# Redesigning a nanobody against a virion structural protein, change by change

The target is a virion structural protein, a component of a virus particle, and the sequence shown may be only one domain of it. The binder is a nanobody, a single antibody domain that usually grips its target through three loops, CDR1, CDR2 and CDR3.

Target sequence: MIIKLSPYAPLPGSDERLVLARVGEVLTVNGQSFDFTPLPEGGELPAEAIGSEWFAGPVVRREGRLEFSLRLPLADGASAAARFPEPMLIEADGPVELPR
Starting nanobody: DVQLQASGGGSVQAGGSLRLSCVASQNLSFSAALGWYRQVPGSQRERVALIWFRYIEYAGSVEGRFTISRDNAKNSIYLQMNNLKPEDSAVYYCRAQGRGDYWGQGTQVTVSS

In silico complex, binder last:
């Protein structure tokens, strides 16, 4: 999986958090599982079709890999890595470490 | 495993309507890609409708006449077929794709002139 992050500043007093986990081609986003195995090579599923505000862009499959664009809420004092995140290559199952 | 049971086929005159139903034996994931396919003997199955999340797609030959829908409370998928034509005669199959790839047994639709 390739995960692109779109950072944003939550409203003051908000406790918005992004918690990701992967199992195969299933992405769990804050406890909700999204199965993208039906997406064919070269296919694209628009963010608005998914029905989750966590998706900042389309889900695509290229060269056998799923690519996601997700919103990343920034905490106070967020690092440069969180404010300007690079795309993450995720090859292992389990929790996904996010930049802070 | 998920089992799919298709029903609602039958014989109808051209211009008529039918509603196909497909009931799953278990809850379908909201992320499952759900479709209706049809096959005429001697031909490959063709997809006529797909619903996946909020994405809906139809084959050009049925667009404007067929409507796919889902009812999560009933674990059901529907195909409303209006203004039926003789070329719509086929065995119709439902499909669910996600953690597995499951097919219904099919239901015959026959449209007479």
């Amino acid at each position: 999986m390739i995960i692109k992050l779109s950072p944003y500043a939550p409203l003051p007093g908000s406790d918005e958090r992004l918690v990701l986990a992967r199992v195969g081609e299933v992405l769990t986003v804050n406890g909700q599982s999204f199965d993208f195995t039906p997406l064919p090579e070269g296919g694209e599923l628009p963010a608005e079709a998914i029905g989750s505000e966590w998706f900042a862009g389309p889900v695509v499959r290229r060269e056998g890999r799923l690519e996601f664009s997700l919103r990343l809420p920034l905490a106070d004092g967020a690092s440069a890595a969180a404010r300007f995140p690079e795309p993450m290559l995720i090859e292992a199952d389990g929790p996904v470490e996010l930049p802070r | 495993d998920v089992q799919l049971q298709a029903s609602g086929g039958g014989s109808v005159q051209a211009g008529g309507s039918l509603r196909l139903s497909c009931v799953a034996s278990q809850n379908l994931s909201f992320s499952a890609a759900l479709g209706w396919y049809r096959q005429v003997p001697g031909s490959q199955r063709e997809r006529v409708a797909l619903i996946w999340f909020r994405y809906i797609e139809y084959a050009g030959s049925v667009e404007g006449r067929f409507t796919i829908s889902r009812d999560n409370a009933k674990n059901s998928i529907y195909l409303q077929m209006n203004n039926l034509k003789p070329e719509d005669s086929a065995v119709y199959y439902c499909r669910a794709q996600g953690r597995g790839d499951y097919w219904g047994q099919g239901t015959q639709v026959t449209v007479s002139s």

Residues are numbered sequentially along each chain as shown, not by an antibody numbering scheme. Every structure and binding outcome here is computed; none has been measured.

In the starting model, the nanobody sits over a target stretch running from Gln32 to Leu39, with Leu45 and the Glu48 to Gly51 segment alongside. From CDR1, Phe30 lies against target Gln32, Ser33 and Phe34, Ser31 hydrogen-bonds to the backbone of target Asp35, and Ala33 meets target Pro38. CDR2 supplies Trp52, Phe53, Arg54 and Tyr55, which cover a largely greasy surface. In CDR3, Gln97 touches target Pro38, and the backbone of Arg99 hydrogen-bonds to target Asp35.

Each design below changes the current lead, meaning the best design so far, and replaces it only if predicted to bind better.

1. The first design combines p.Ala33Val in CDR1 with p.Gly98Arg in CDR3. Ala33 rests on target Pro38, while Gly98 only grazes target Asp35, Thr37 and Pro38. Together, the changes are predicted to weaken binding, so the starting design remains the current lead. The model gives no reliable placement for either new side chain. Both are larger than the ones they replace, so crowding is a possible reason, but the pair cannot be separated.

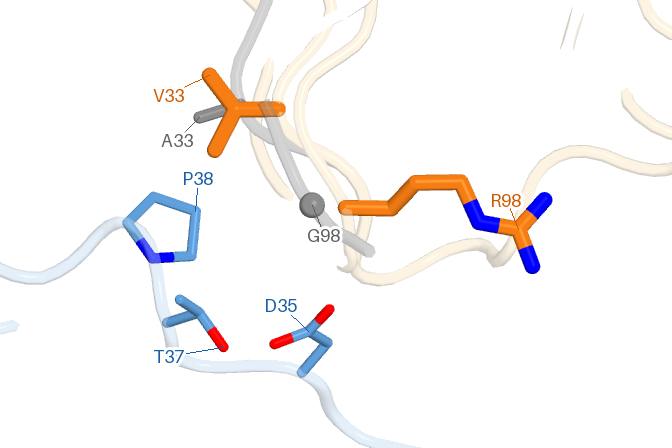
Close-up of p.Ala33Val and p.Gly98Arg near target Asp35, Thr37 and Pro38, with old side chains in gray, new ones in orange and target residues in blue. Here and below, any dashes link polar atoms that lie close in one sampled model; the text goes by what most predictions agree on, which may be fewer bonds.

2. This design makes p.Arg99Thr in CDR3. Arg99 uses its backbone to hydrogen-bond to target Asp35. Should p.Arg99Thr be adopted, the target is predicted to be held more tightly, and the change is carried forward. Thr99 keeps the backbone hydrogen bond and adds a second one to Asp35 through its side chain. That extra polar contact from a small side chain may account for the gain.

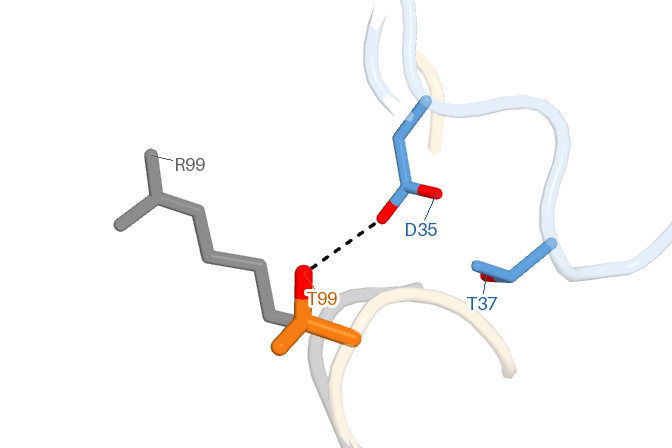
Close-up of p.Arg99Thr beside target Asp35 and Thr37.

3. Next comes p.Phe30Pro in CDR1. Phe30 lays its aromatic ring against target Gln32, Ser33 and Phe34. The predicted effect of the change on target engagement is a large reduction relative to the current lead, which stays in place. No dependable pose emerges for Pro30. Proline lacks the aromatic ring that phenylalanine offers to this patch, which may be part of the problem.

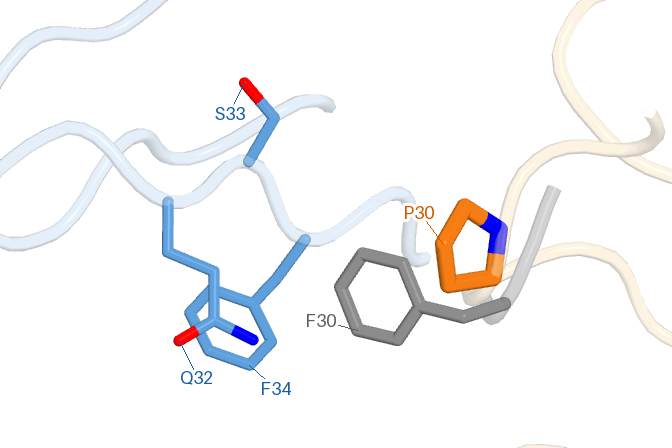
Close-up of p.Phe30Pro facing target Gln32, Ser33 and Phe34.

4. The change here is p.Trp52Leu in CDR2. Trp52 spreads over target Phe36, Pro38, Leu39 and Leu45, a broad hydrophobic contact. When p.Trp52Leu is modeled, the complex is predicted to be strongly destabilized, and the current lead is kept. The position of Leu52 cannot be trusted. Leucine is still greasy but smaller and not aromatic, so it probably covers this surface less well.

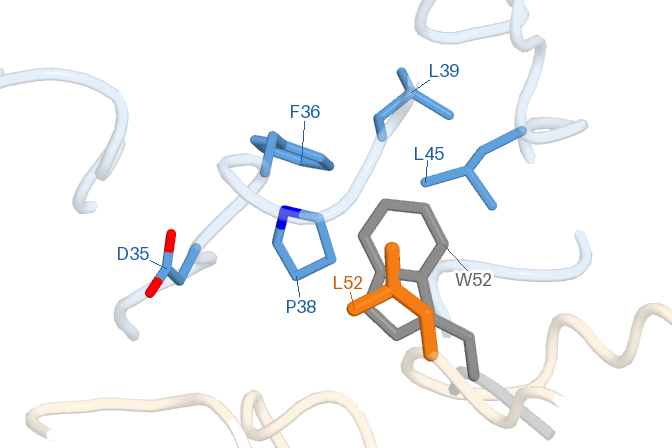
Close-up of p.Trp52Leu among target residues including Phe36, Pro38, Leu39 and Leu45.

5. One position along in CDR2, this design makes p.Phe53Arg. Phe53 nestles among target Phe34, Phe36, Leu45 and Ile50. For p.Phe53Arg, the predicted direction of binding is steeply downward, and the current lead is unchanged. The model is unsure where Arg53 goes. A likely reason is that a positive charge is poorly suited to such hydrophobic surroundings.

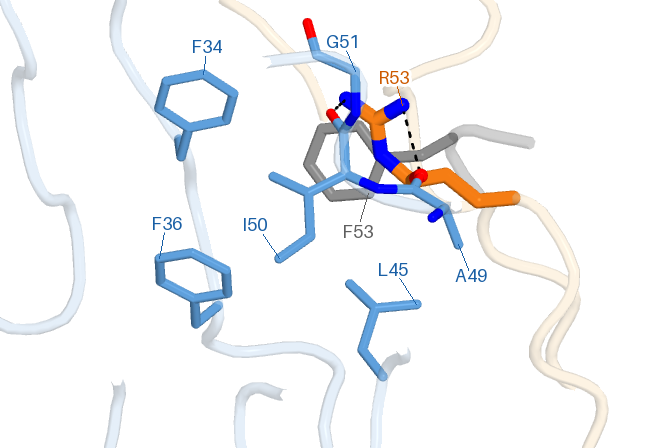
Close-up of p.Phe53Arg near target Phe34, Phe36, Leu45 and Ile50.

6. This design pairs p.Ser31Lys in CDR1 with p.Arg54Ile in CDR2. The side chain of Ser31 hydrogen-bonds to the backbone of target Asp35, and the residue also touches Phe34. Arg54 lies against target Ala49 and Gly51 and shares a backbone-to-backbone hydrogen bond with Ala49. Carrying both changes, the binder is predicted to form a much weaker interaction than the current lead, which stands. Neither new residue is placed with confidence. Replacing small Ser31 with long, charged lysine may disturb a close polar contact, but the design does not show how much each change contributes.

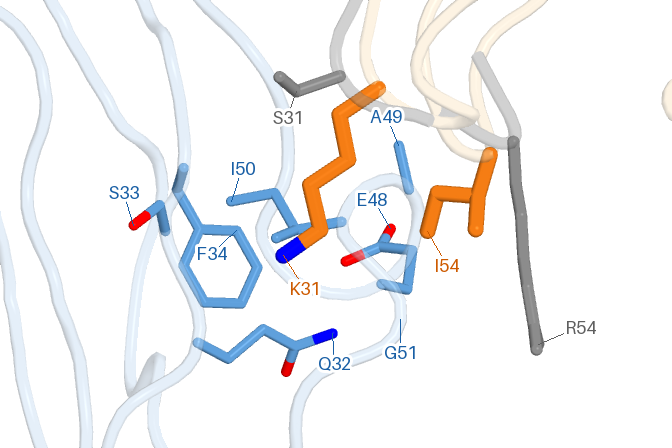
Close-up of p.Ser31Lys and p.Arg54Ile laid onto the earlier design's pose, near target Phe34, Ala49 and Gly51.

7. Position 53 is changed again, this time by p.Phe53Met. The Phe53 being replaced touches target Phe34, Phe36, Leu45 and Ile50. The change is predicted to have essentially no effect on binding, and it is not carried forward. Met53 reaches the same four target residues, although Phe30 loses its contacts with target Gln32 and Phe34. Methionine is also hydrophobic, which probably lets it stand in for phenylalanine here.

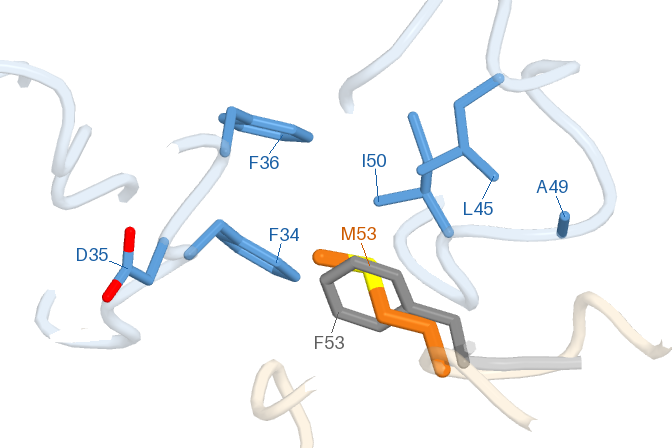
Close-up of p.Phe53Met among target Phe34, Phe36, Leu45 and Ile50.

8. The same CDR2 position now receives p.Phe53Trp. As before, the lead's Phe53 sits against target Phe34, Phe36, Leu45 and Ile50. Should p.Phe53Trp be adopted, the target is predicted to be held far more weakly, so the current lead does not change. Trp53 has no clear resting place in the model. Since tryptophan is hydrophobic too, its greater bulk is a plausible culprit.

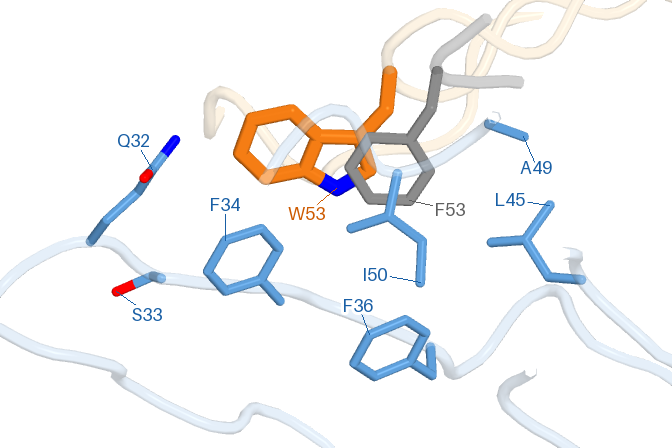
Close-up of p.Phe53Trp near target Phe34, Phe36, Leu45 and Ile50.

9. Back in CDR1, this design makes p.Ala33Tyr. Ala33 is a small residue resting on target Pro38. The predicted effect on target engagement is a severe reduction relative to the current lead, which is retained. Tyr33 is not confidently positioned. Its much larger side chain may not fit where alanine does.

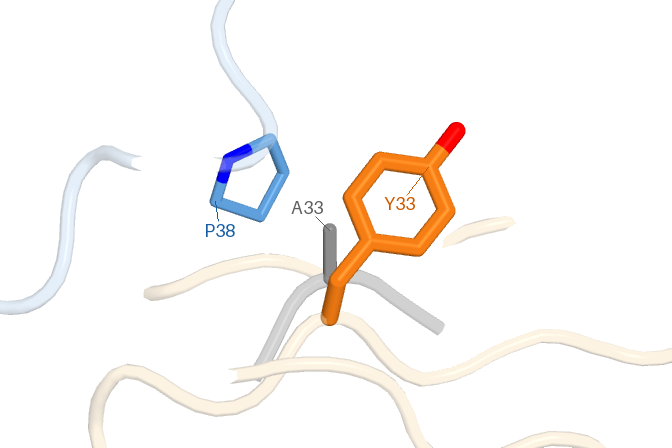
Close-up of p.Ala33Tyr beside target Pro38.

10. Here the change is p.Phe30Glu in CDR1. In the current lead, Phe30 contacts target Gln32, Ser33 and Phe34. When p.Phe30Glu is modeled, the complex is predicted to be heavily destabilized, and the change is dropped. The new side chain has no well-defined pose. Glutamate swaps an aromatic surface for a negative charge, a poor match for neighboring Phe34.

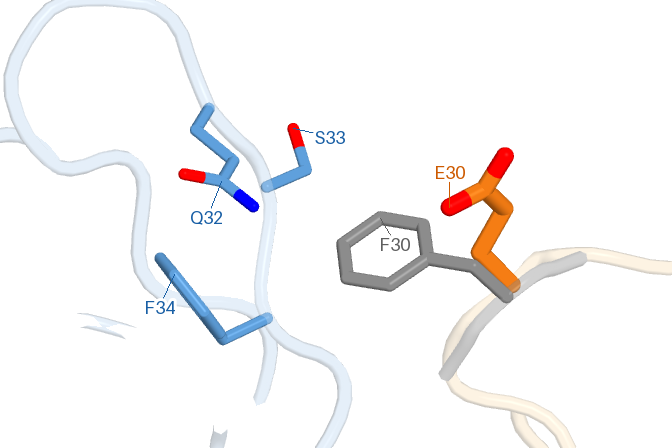
Close-up of p.Phe30Glu facing target Gln32, Ser33 and Phe34.

11. This design makes p.Gly98Asn in CDR3. Gly98 has no side chain and comes only marginally close to target Asp35, Thr37 and Pro38. For p.Gly98Asn, the predicted direction of binding is sharply downward, leaving the current lead as it was. Asn98 cannot be placed reliably. Adding a side chain may crowd this tight spot or restrict the loop.

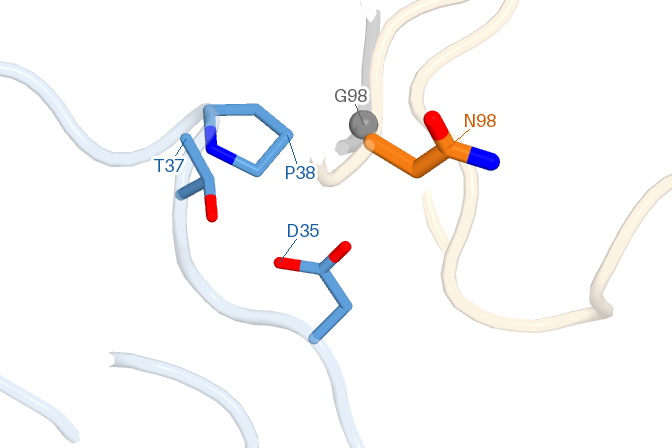
Close-up of p.Gly98Asn near target Asp35, Thr37 and Pro38.

12. This design joins p.Phe53Met in CDR2 to p.Gln97Trp in CDR3. Phe53 contacts target Phe34, Phe36, Leu45 and Ile50, and Gln97 touches target Pro38. Carrying both changes, the binder is predicted to form a far stronger interaction than the current lead, and both are carried forward. Met53 keeps the four contacts and Trp97 still meets Pro38, while Phe30 loses its contact with Gln32. As p.Phe53Met alone made little difference, the gain seems to need Trp97, whose large aromatic surface suits proline. Whether it also needs Met53 is untested.

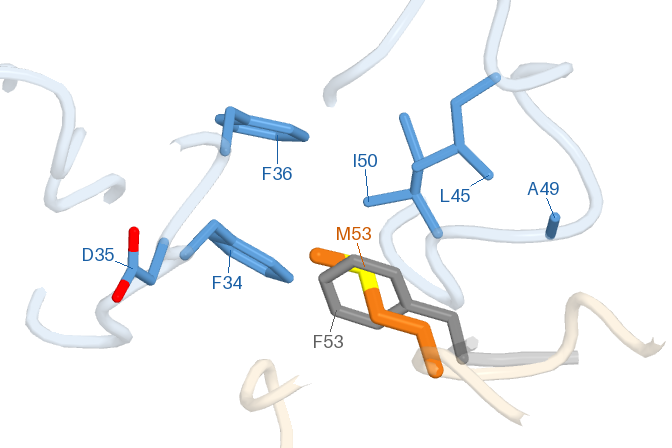
Close-up of p.Phe53Met, one of this design's two changes, among target Phe34, Phe36, Leu45 and Ile50.

13. The next change is p.Ala32Thr in CDR1. Ala32 has no steady contact with the target. The change is predicted to improve binding, and it joins the current lead. Thr32 makes no steady contact either, so the interface does not explain the result. An indirect effect within the nanobody is possible, but nothing here demonstrates one.

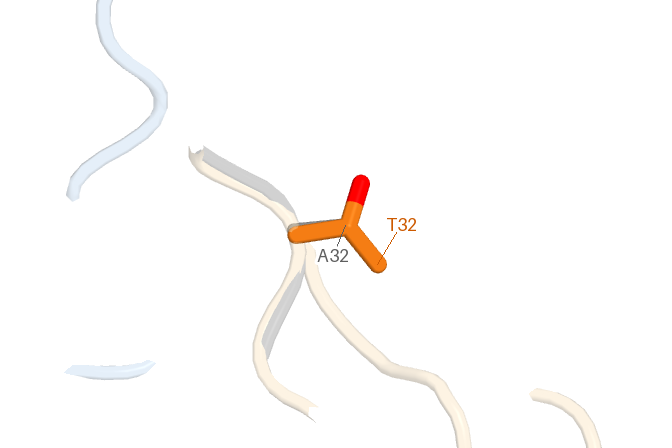
Close-up of p.Ala32Thr, with no target residue near enough to be drawn.

14. This design makes p.Trp52Ile in CDR2. Trp52 still covers target Phe36, Pro38, Leu39 and Leu45. Should p.Trp52Ile be adopted, the target is predicted to be held much more weakly, and the current lead stays. Ile52 has no trustworthy placement. Like leucine, isoleucine is hydrophobic but lacks tryptophan's broad aromatic surface.

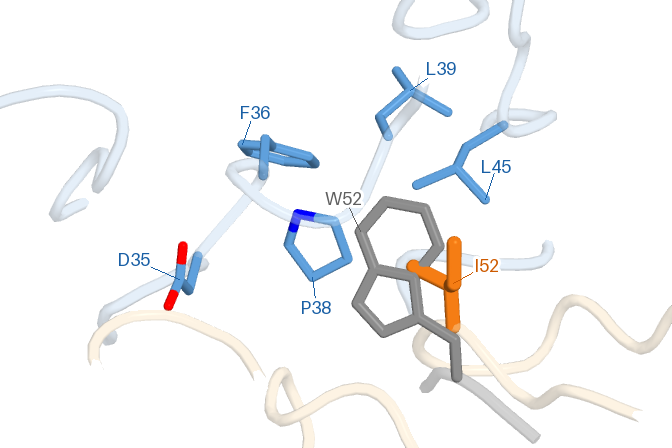
Close-up of p.Trp52Ile among target residues including Phe36, Pro38, Leu39 and Leu45.

15. Here CDR1 receives p.Phe30Leu. In the current lead, Phe30 has shifted from its original contacts and just brushes target Ala49 and Ile50. The predicted effect on target engagement is a reduction relative to the current lead, so the change is not kept. Leu30 has no lasting contact with the target. Its smaller, non-aromatic side chain may simply offer less surface.

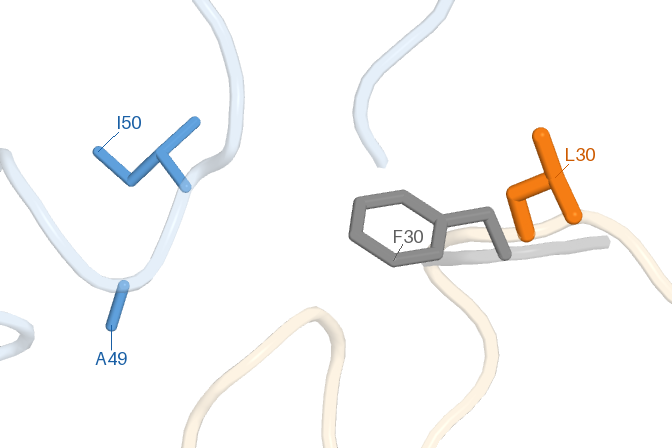
Close-up of p.Phe30Leu near target Ala49 and Ile50.

16. This design combines p.Phe30Gly and p.Ala33Leu, both in CDR1. Phe30 lightly touches target Ala49 and Ile50, and Ala33 rests on target Pro38. When the two are modeled together, the complex is predicted to be greatly destabilized, and the current lead is kept. Neither replacement settles into a credible pose. One change removes a side chain and the other enlarges one, so either or both could be responsible.

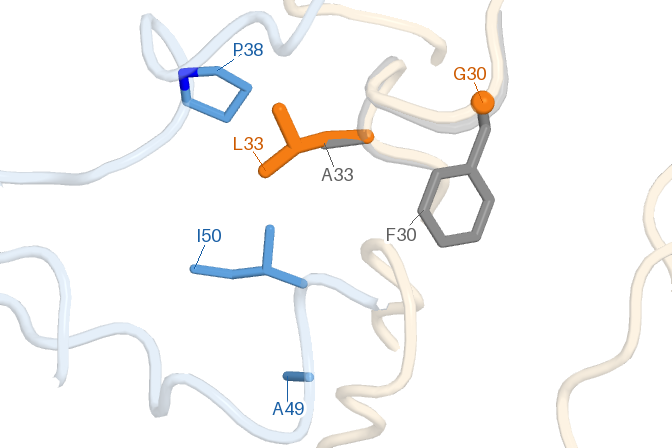
Close-up of p.Phe30Gly and p.Ala33Leu laid onto the earlier design's pose, near target Pro38, Ala49 and Ile50.

The overall best is the design that added p.Ala32Thr. It also carries p.Arg99Thr, p.Phe53Met and p.Gln97Trp, and is predicted to bind far better than the starting nanobody.

Final nanobody: DVQLQASGGGSVQAGGSLRLSCVASQNLSFSTALGWYRQVPGSQRERVALIWMRYIEYAGSVEGRFTISRDNAKNSIYLQMNNLKPEDSAVYYCRAWGTGDYWGQGTQVTVSS

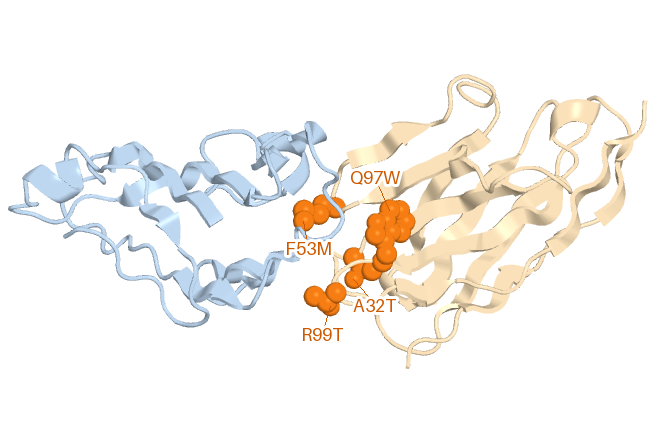
The whole final complex, with the target in pale blue, the binder in pale orange and the side chains that differ from the start as orange spheres.

## What this target wants from a binder

The predictions favor a hydrophobic center in CDR2. Position 52 wants tryptophan, since both leucine and isoleucine fare much worse. Position 53 wants a hydrophobic side chain of the right size: phenylalanine and methionine are about equal alone, while tryptophan and charged arginine are strongly disfavored.

Around that center, position 97 appears to favor tryptophan against target Pro38, though it was tested only together with Met53. Position 99 favors threonine near target Asp35; its backbone hydrogen bond persists in the final model, but the extra side-chain bond is not among the final contacts. Phenylalanine remains the best choice seen at position 30, even though its contacts shift between models.

Small residues look safest at positions 33 and 98. Tyrosine at 33 and asparagine at 98 are each strongly disfavored, while the other replacements there were tested only in combinations. Keeping Ser31 and Arg54 is also prudent, but their joint change does not show which matters more. Threonine at position 32 is favored for reasons the contacts do not reveal.